# Mutations in an antibody Fv directed at a Chloroflexota glutaredoxin family protein

Target, a glutaredoxin family protein from Chloroflexota: MSREVTLYTRSDCGLCNEAIEELWMLRGSLGFTLVSRNVDDDPALIERYNDVVPVIAVGDHVVAHAPIDFTNLRDALSAALG

Starting Fv, numbered sequentially along each chain: VH: DVQLQESGPSLVKPSQTLSLTCSVTGDSVADGFWSWIRKFPGNRLEYMGYVAFNGITVYNPSLKSRISITRDTSKNQYYLDLNSVTTEDTATYYCANLFEAYWGQGTLVTVSA VL: DIVLTQSPATLSVTPGNSVSLSCRASQSVGSRLHWYQQKSHESPRLLIKYASQLESGIPSRFSGSGSGTDFTLSINSVETEDFGMYFCQQSFRSLRTFGGGTKLEIK

This is the structural model for those sequences.
């Protein structure tokens, strides 16, 4: 199983666009696959993440959620990916 | 070796839709961020928008929803549609991937009656 | 929108001399500021990324500095091949913007 980072998004979300660009830039150096999921497509995701999108996760572990501070994101992802 | 190549008409009449194709070789449009940029007479550059690997688009608000950027991963192409053009849309249009610093050669589109 | 203001608009220089080009942002862009060269009939060419990182294949006479709102592109000992347009571009926001450009021309 490849190392996977999931970004949970919503439609019309400017912060989500900035988050996905930031994660895209980090993927090569940290060695992960980036996956994006729109929470509005899945009732379970809505229930879980409704008020905190965008959410950055590794498996079930939430690394960051709105409001996101990108200054420490690289270190937080590195720690979560192990 | 990655190449981006714009194609489409060089002359479009006012009120019509300007439609351009970017053909990509050496990389996949299914990954990354694929942009359109234009250069007006007088050397002003304007970022028009992108389509991303996850299908999300970002558009310049000044284009007032006249713009659509789409892709076809099976053809490894992405597209610009700009509706209701005027002579102010006369420019050289570039396709580009700004994360990888890939640029097409540019294609001049003139909007004239 | 983040406005990038480049100065001067035109810079005349004798080959061999050094020059500095300015780009000022209407708000902080951190280090998300990039420099392009565009010669007549060519596509833009990335010179400097993230304010100060020289792009692979670009001569070391080019350098960049600055952060926040004030950025400088420096060309040490200008060569005849360096004449053309220079643009700054920010990627701090998903909506990228470009500066108005500086034309570097022979004196």
């Amino acid at each position: 199983m490849s190392r996977e980072v999931t970004l949970y998004t919503r439609s019309d979300c400017g912060l989500c666009n900035e988050a996905i660009e930031e994660l895209w830039m980090l993927r090569g150096s940290l060695g992960f696959t980036l996956v994006s999921r729109n929470v509005d497509d899945d009732p379970a995701l809505i229930e879980r993440y409704n008020d905190v999108v965008p959410v950055i996760a590794v498996g079930d572990h939430v690394v960051a959620h709105a409001p996101i501070d990108f200054t420490n994101l690289r270190d937080a992802l590195s720690a979560a990916l192990g | 070796d990655v190449q981006l190549q714009e194609s489409g008409p060089s002359l479009v009449k006012p009120s019509q839709t300007l439609s351009l194709t970017c053909s990509v070789t050496g990389d996949s449009v299914a990954d990354g961020f694929w942009s359109w940029i234009r250069k007006f007479p007088g050397n002003r550059l304007e970022y028009m928008g992108y389509v991303a690997f996850n299908g999300i688009t970002v558009y310049n608000p000044s284009l007032k929803s006249r713009i659509s950027i789409t892709r076809d991963t099976s053809k490894n192409q992405y597209y610009l549609d700009l509706n209701s053009v005027t002579t102010e849309d006369t420019a050289t249009y570039y396709c580009a991937n700004l994360f990888e610093a890939y640029w097409g050669q540019g294609t001049l589109v003139t909007v004239s009656a | 929108d983040i406005v990038l203001t480049q100065s001067p608009a035109t810079l005349s220089v004798t080959p061999g001399n050094s020059v500095s080009l300015s780009c000022r942002a209407s708000q902080s862009v951190g280090s998300r500021l990039h420099w392009y060269q565009q010669k007549s009939h060519e596509s833009p060419r990335l010179l400097i990324k993230y304010a100060s990182q020289l792009e692979s294949g670009i001569p070391s006479r080019f350098s960049g500095s600055g952060s926040g709102t004030d950025f400088t592109l420096s060309i040490n000992s200008v060569e005849t091949e360096d004449f053309g347009m220079y643009f700054c571009q920010q990627s701090f926001r998903s909506l990228r913007t470009f500066g108005g450009g500086t034309k570097l021309e022979i004196k």

All structures and binding changes described here are computed predictions, not laboratory measurements.

## 1. Heavy V58F

Heavy V58, in CDR-H2, rests against target N17. The predicted effect of V58F on binding is positive, and this candidate becomes the running best. F58 keeps the contact, while heavy Y50 and the heavy T57 backbone gain hydrogen bonds to N17. Heavy D31 loses its packing against target W24. The larger ring may help settle CDR-H2 around N17.

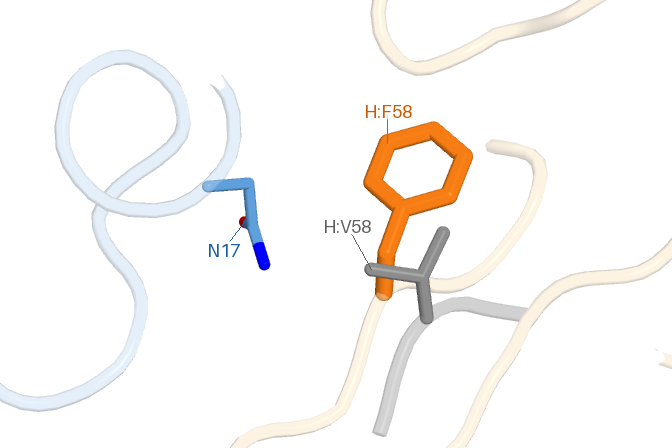
Heavy V58F beside target N17, with the old side chain gray, the new one orange and the target blue. Only one of the repeated predictions is pictured each time, with dashes for its possible hydrogen bonds; the text counts only contacts that most of the models share.

## 2. Heavy D31E

Heavy D31, in CDR-H1, now only grazes target W24. With D31E in place, the binder is predicted to match the running best, and D31 stays. The glutamate is equally peripheral, so lengthening the acidic side chain apparently brings no new partner within reach.

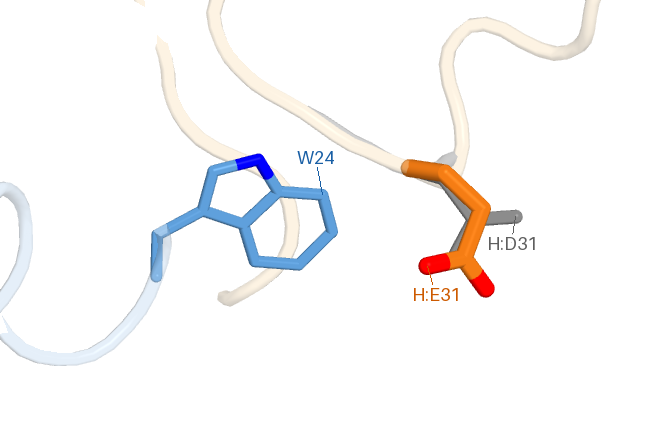
Heavy D31E beside target W24.

## 3. Heavy N54D

Heavy N54, in CDR-H2, hydrogen-bonds to S36 on a target strand. Relative to the running best, N54D keeps predicted affinity at baseline and is not adopted. Aspartate preserves the bond and also packs against S36, suggesting that a similarly shaped side chain serves despite its charge.

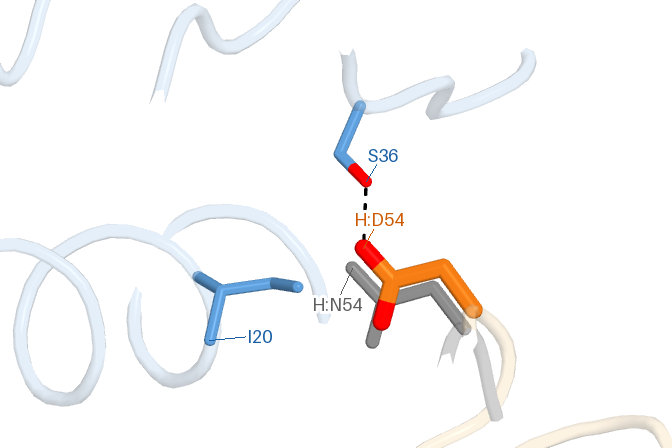
Heavy N54D with target I20 and S36.

## 4. Heavy Y50K

Heavy Y50, in CDR-H2, hydrogen-bonds to N17 and E21 on the target helix and lies against E21. When Y50K is introduced, the predicted outcome for binding is a decline, so tyrosine stays. Lysine forms a salt bridge with E21, and heavy N54 gains contact with target I20. However, light R93 loses its salt bridge to target E18, and light S94 its hydrogen bond to E21. Since light R96 already pairs with E21, a second cation probably adds too little to repay these losses.

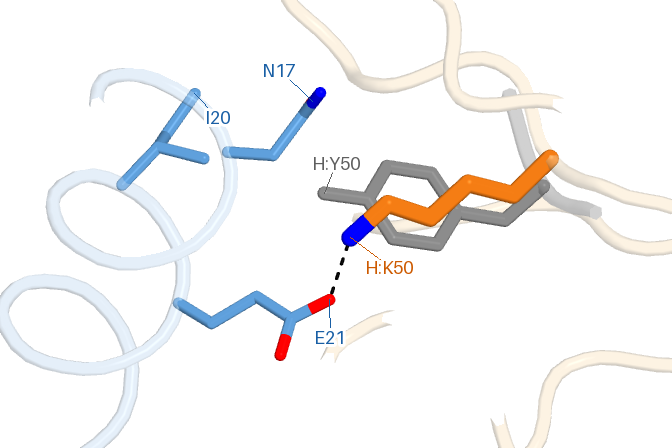
Heavy Y50K with target N17, I20 and E21.

## 5. Heavy Y50F and F53Y

Heavy Y50 bonds to target N17 and E21, while heavy F53, also in CDR-H2, sits against target I20, W24 and L34. Y50F with F53Y is predicted to give a far poorer binder than the running best, and neither is kept. F50 touches N17 and E21 without hydrogen bonds, and Y53 loses L34. Heavy T57 and F58 both release N17, although light Y50 gains target M25. Removing a bonding hydroxyl and adding one beside a hydrophobic patch could each be costly; this pair does not separate them.

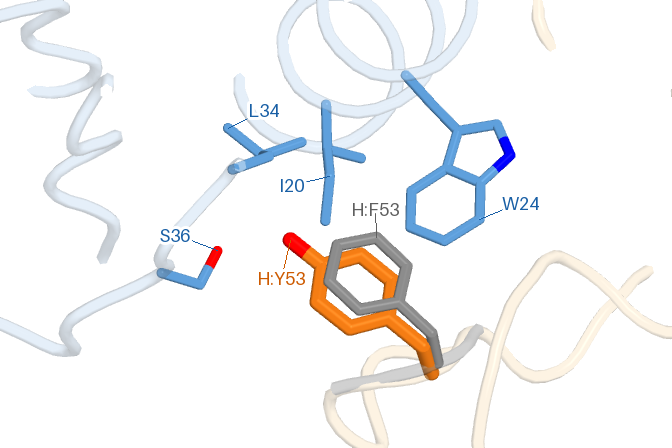
Heavy F53Y with target I20, W24, L34 and S36.

## 6. Heavy G32E and I56M

Heavy G32, in CDR-H1, skims target W24, and heavy I56, in CDR-H2, contacts target T9. The variant carrying G32E and I56M is predicted to bind better and becomes the running best. E32 remains marginal, whereas M56 spans target T9, C16, N17 and I20. Light R32 and light Y50 also gain contact with target M25. The contacts point to the longer, flexible methionine fitting between strand and helix, though this candidate does not isolate it.

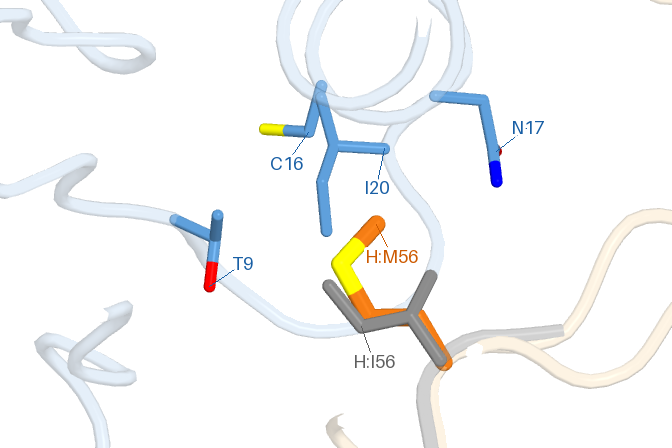
Heavy I56M with target T9, C16, N17 and I20.

## 7. Light R32G and S94R

Light R32, in CDR-L1, forms a salt bridge with target E22 and touches M25; light S94, in CDR-L3, hydrogen-bonds to target E21. Against the running best, R32G with S94R greatly lowers predicted affinity, and both are dropped. G32 has no stable partner. R94 trades E21 for a hydrogen bond to the target G14 backbone and packing against G14, N17 and E18, while heavy F99 loses E21. A weaker hold on the helix's glutamates is a plausible cause, and either mutation could contribute.

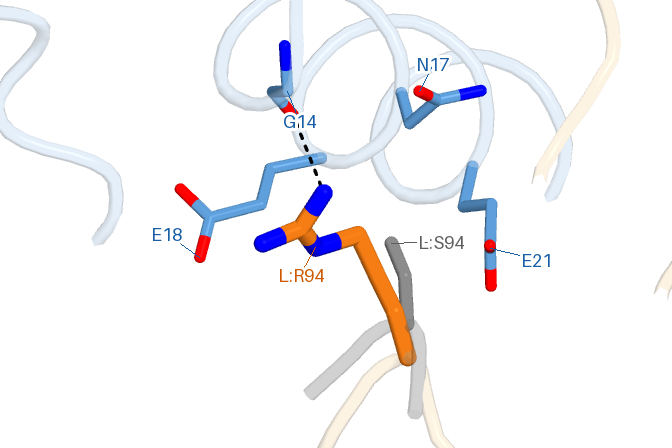
Light S94R with target G14, N17, E18 and E21.

## 8. Heavy E32G and N54S

Heavy E32 scarcely reaches target W24, while heavy N54 bonds to and rests against target S36. The predicted effect of E32G with N54S on binding is neutral, leaving the running best unchanged. G32 stays marginal, S54 only brushes target I20 and S36, and light Y50 loses target M25. Neither the heavy E32 side chain nor the S36 hydrogen bond appears essential.

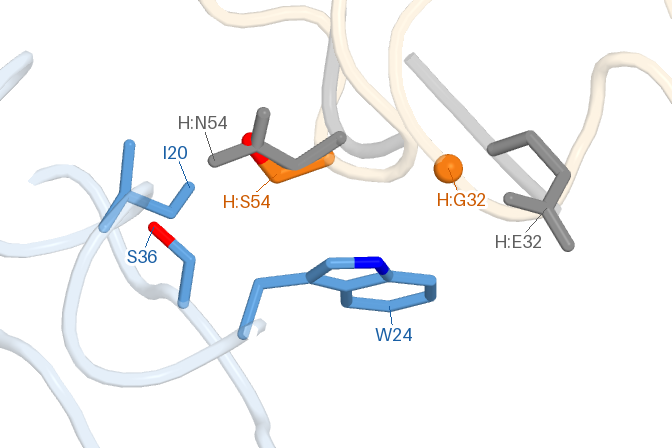
Heavy N54S and E32G with target I20, W24 and S36.

## 9. Heavy E32G and light S31T

Heavy E32 lies at the fringe of target W24, and light S31, in CDR-L1, makes no persistent target contact. With heavy E32G and light S31T in place, the binder is expected to match the running best, which is retained. Neither new residue gains a partner, and light R32 and light Y50 lose their packing against target M25. Those contacts seem dispensable, and another neutral reversion of heavy E32 supports M56 as the source of the gain in candidate 6.

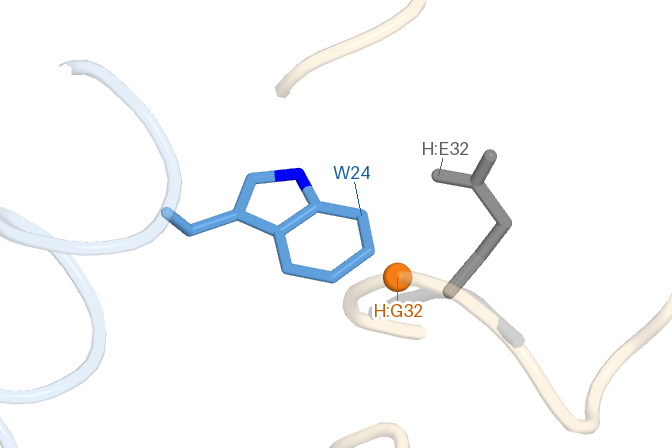
Heavy E32G beside target W24.

## 10. Heavy F33Y and N54L

Heavy F33, in CDR-H1, lies across target I20, E21 and W24, and heavy N54 bonds to target S36. When F33Y and N54L are introduced, the predicted outcome for binding is a steep decline, and neither is kept. The binder cannot be placed reliably on the target, so no contacts explain the result. An added hydroxyl may fit poorly at the central F33 site, but the leucine could also be responsible.

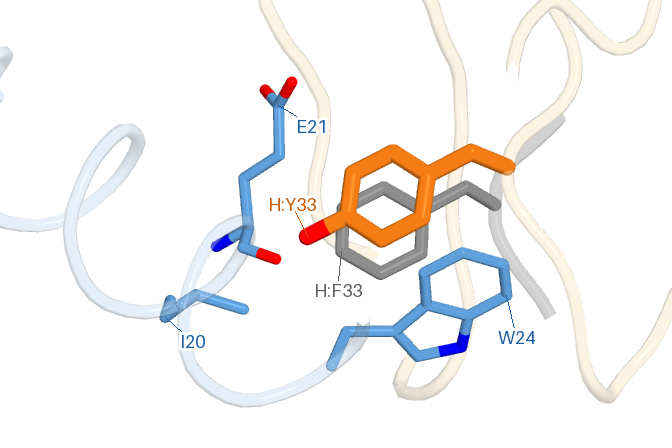
Heavy F33Y with target I20, E21 and W24.

## 11. Heavy N54T

Heavy N54 meets target S36 through both a hydrogen bond and packing. N54T gives a binder predicted to be on par with the running best, so asparagine stays. Threonine lies against target I20 and S36 without the bond, and light Y50 loses target M25. A compact side chain seems sufficient here.

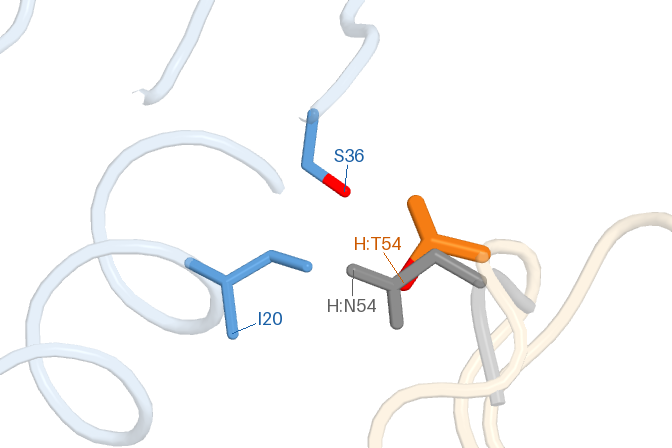
Heavy N54T with target I20 and S36.

## 12. Heavy Y50L

Heavy Y50 links target N17 and E21 by hydrogen bonds. The Y50L variant is predicted to bind far worse and is set aside. Leucine hardly reaches E21, and the bonds from the heavy T57 backbone to N17 and from light S94 to E21 disappear. Tyrosine's reach and hydroxyl probably support a wider polar network that a shorter aliphatic group cannot maintain.

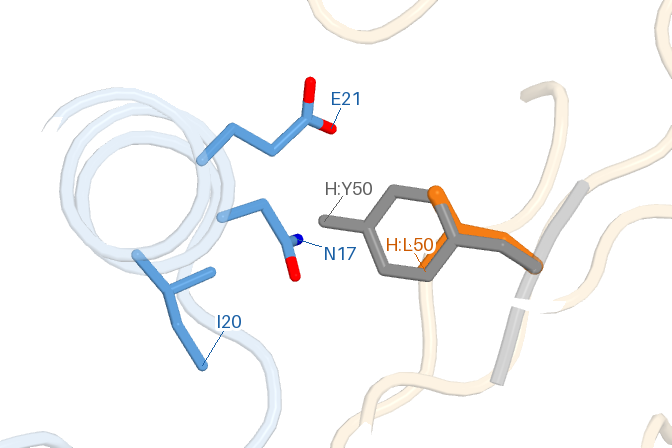
Heavy Y50L with target N17, I20 and E21.

## 13. Heavy Y50E and light R96K

Heavy Y50 bonds to target N17 and E21, and light R96, in CDR-L3, forms a salt bridge with E21. With the running best as the baseline, heavy Y50E with light R96K lowers predicted affinity, and neither is adopted. K96 preserves the salt bridge, but E50 places a negative charge near E21, and light S94 loses its bond to that residue. Repulsion and the missing tyrosine bonds are likely causes, although a cost from the lysine is not excluded.

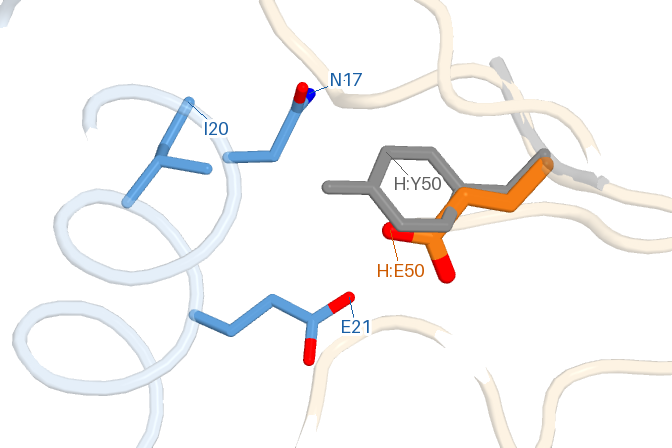
Heavy Y50E with target N17, I20 and E21.

## 14. Heavy N54F

Heavy N54 contacts the target strand at S36. When N54F is introduced, the predicted outcome for binding is a decline, and the running best stands. Phenylalanine spreads over target L34, V35 and S36 without a hydrogen bond, and heavy E32 now packs against target W24. Serine and threonine also forgo that bond without evident penalty, so the ring's bulk is the likelier problem, though the contacts alone do not show this.

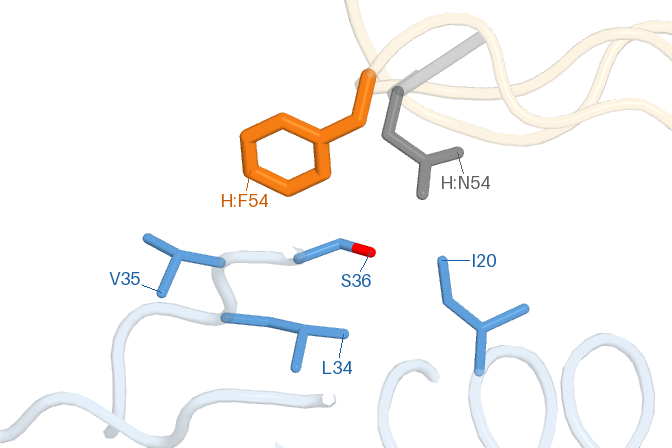
Heavy N54F with target I20, L34, V35 and S36.

## 15. Heavy Y50P and F53G

Heavy Y50 engages target N17 and E21, and heavy F53 covers target I20, W24 and L34. Y50P with F53G is predicted to give a much poorer binder than the running best, and both are discarded. P50 makes no lasting contact, G53 only grazes W24, and the binder shifts. Heavy A52 and N54 now meet W24, and the heavy D31 backbone bonds to target R27. Meanwhile, heavy N54 loses its bond to target S36, and heavy M56 leaves target T9 and C16. Removing both rings probably unseats CDR-H2, and proline may also distort its backbone.

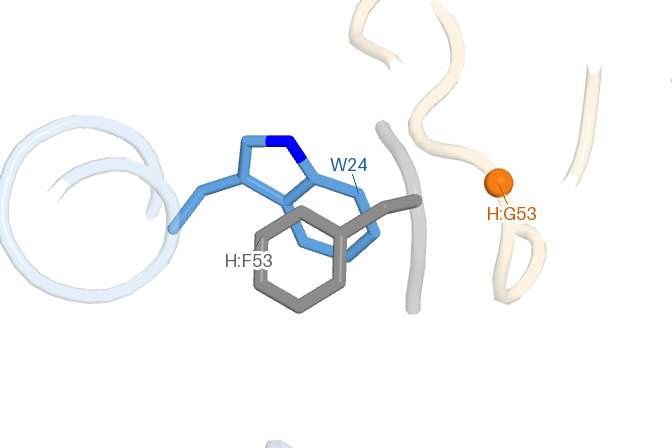
Heavy F53G beside target W24, with the old binder superimposed on the new pose.

## Final design and target preferences

The overall best is candidate 6, which carries heavy G32E, I56M and V58F. It is predicted to bind far better than the starting Fv, and its interface is modelled with confidence.

Final sequence: VH: DVQLQESGPSLVKPSQTLSLTCSVTGDSVADEFWSWIRKFPGNRLEYMGYVAFNGMTFYNPSLKSRISITRDTSKNQYYLDLNSVTTEDTATYYCANLFEAYWGQGTLVTVSA VL: DIVLTQSPATLSVTPGNSVSLSCRASQSVGSRLHWYQQKSHESPRLLIKYASQLESGIPSRFSGSGSGTDFTLSINSVETEDFGMYFCQQSFRSLRTFGGGTKLEIK

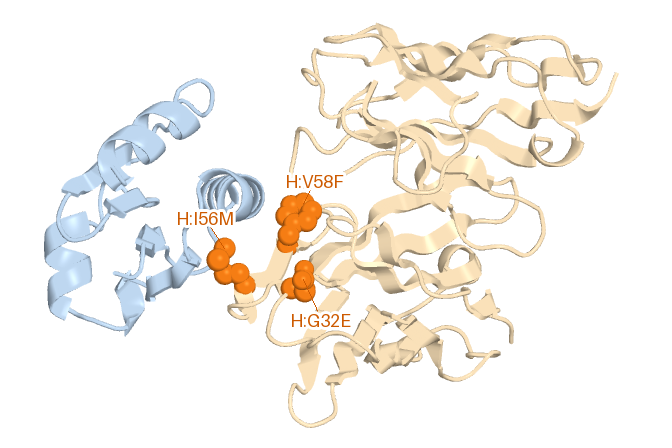
The whole final complex, with the target pale blue, the binder pale orange and side chains that differ from the start as orange spheres.

The predictions favor an aromatic core against the target helix, with heavy F33, F53 and CDR-H3 residue F99 together covering target I20, E21, W24, M25 and the neighboring L34. They also favor a flexible, hydrophobic methionine at heavy 56 and a phenylalanine at heavy 58, which surround target N17 along with the heavy T57 backbone.

Polar contacts complete the interface. Tyrosine is preferred at heavy 50, where it bonds to target N17 and E21; every candidate replacing it has weaker predicted binding. Light R32, R93 and R96 supply positive charge to target E22, E18 and E21, respectively, and the small hydroxyl side chain of light S94 adds a bond to E21.

Heavy 31, heavy 32 and light 31 appear tolerant of the changes tried, and heavy 54 accepts small polar residues. The predictions argue against bulk at heavy 54, negative charge beside target E21, and giving up the light chain's bonds to the glutamates. Tyrosine at heavy 33 or 53 and glycine at heavy 53 also warrant caution, although each is tested only alongside another mutation.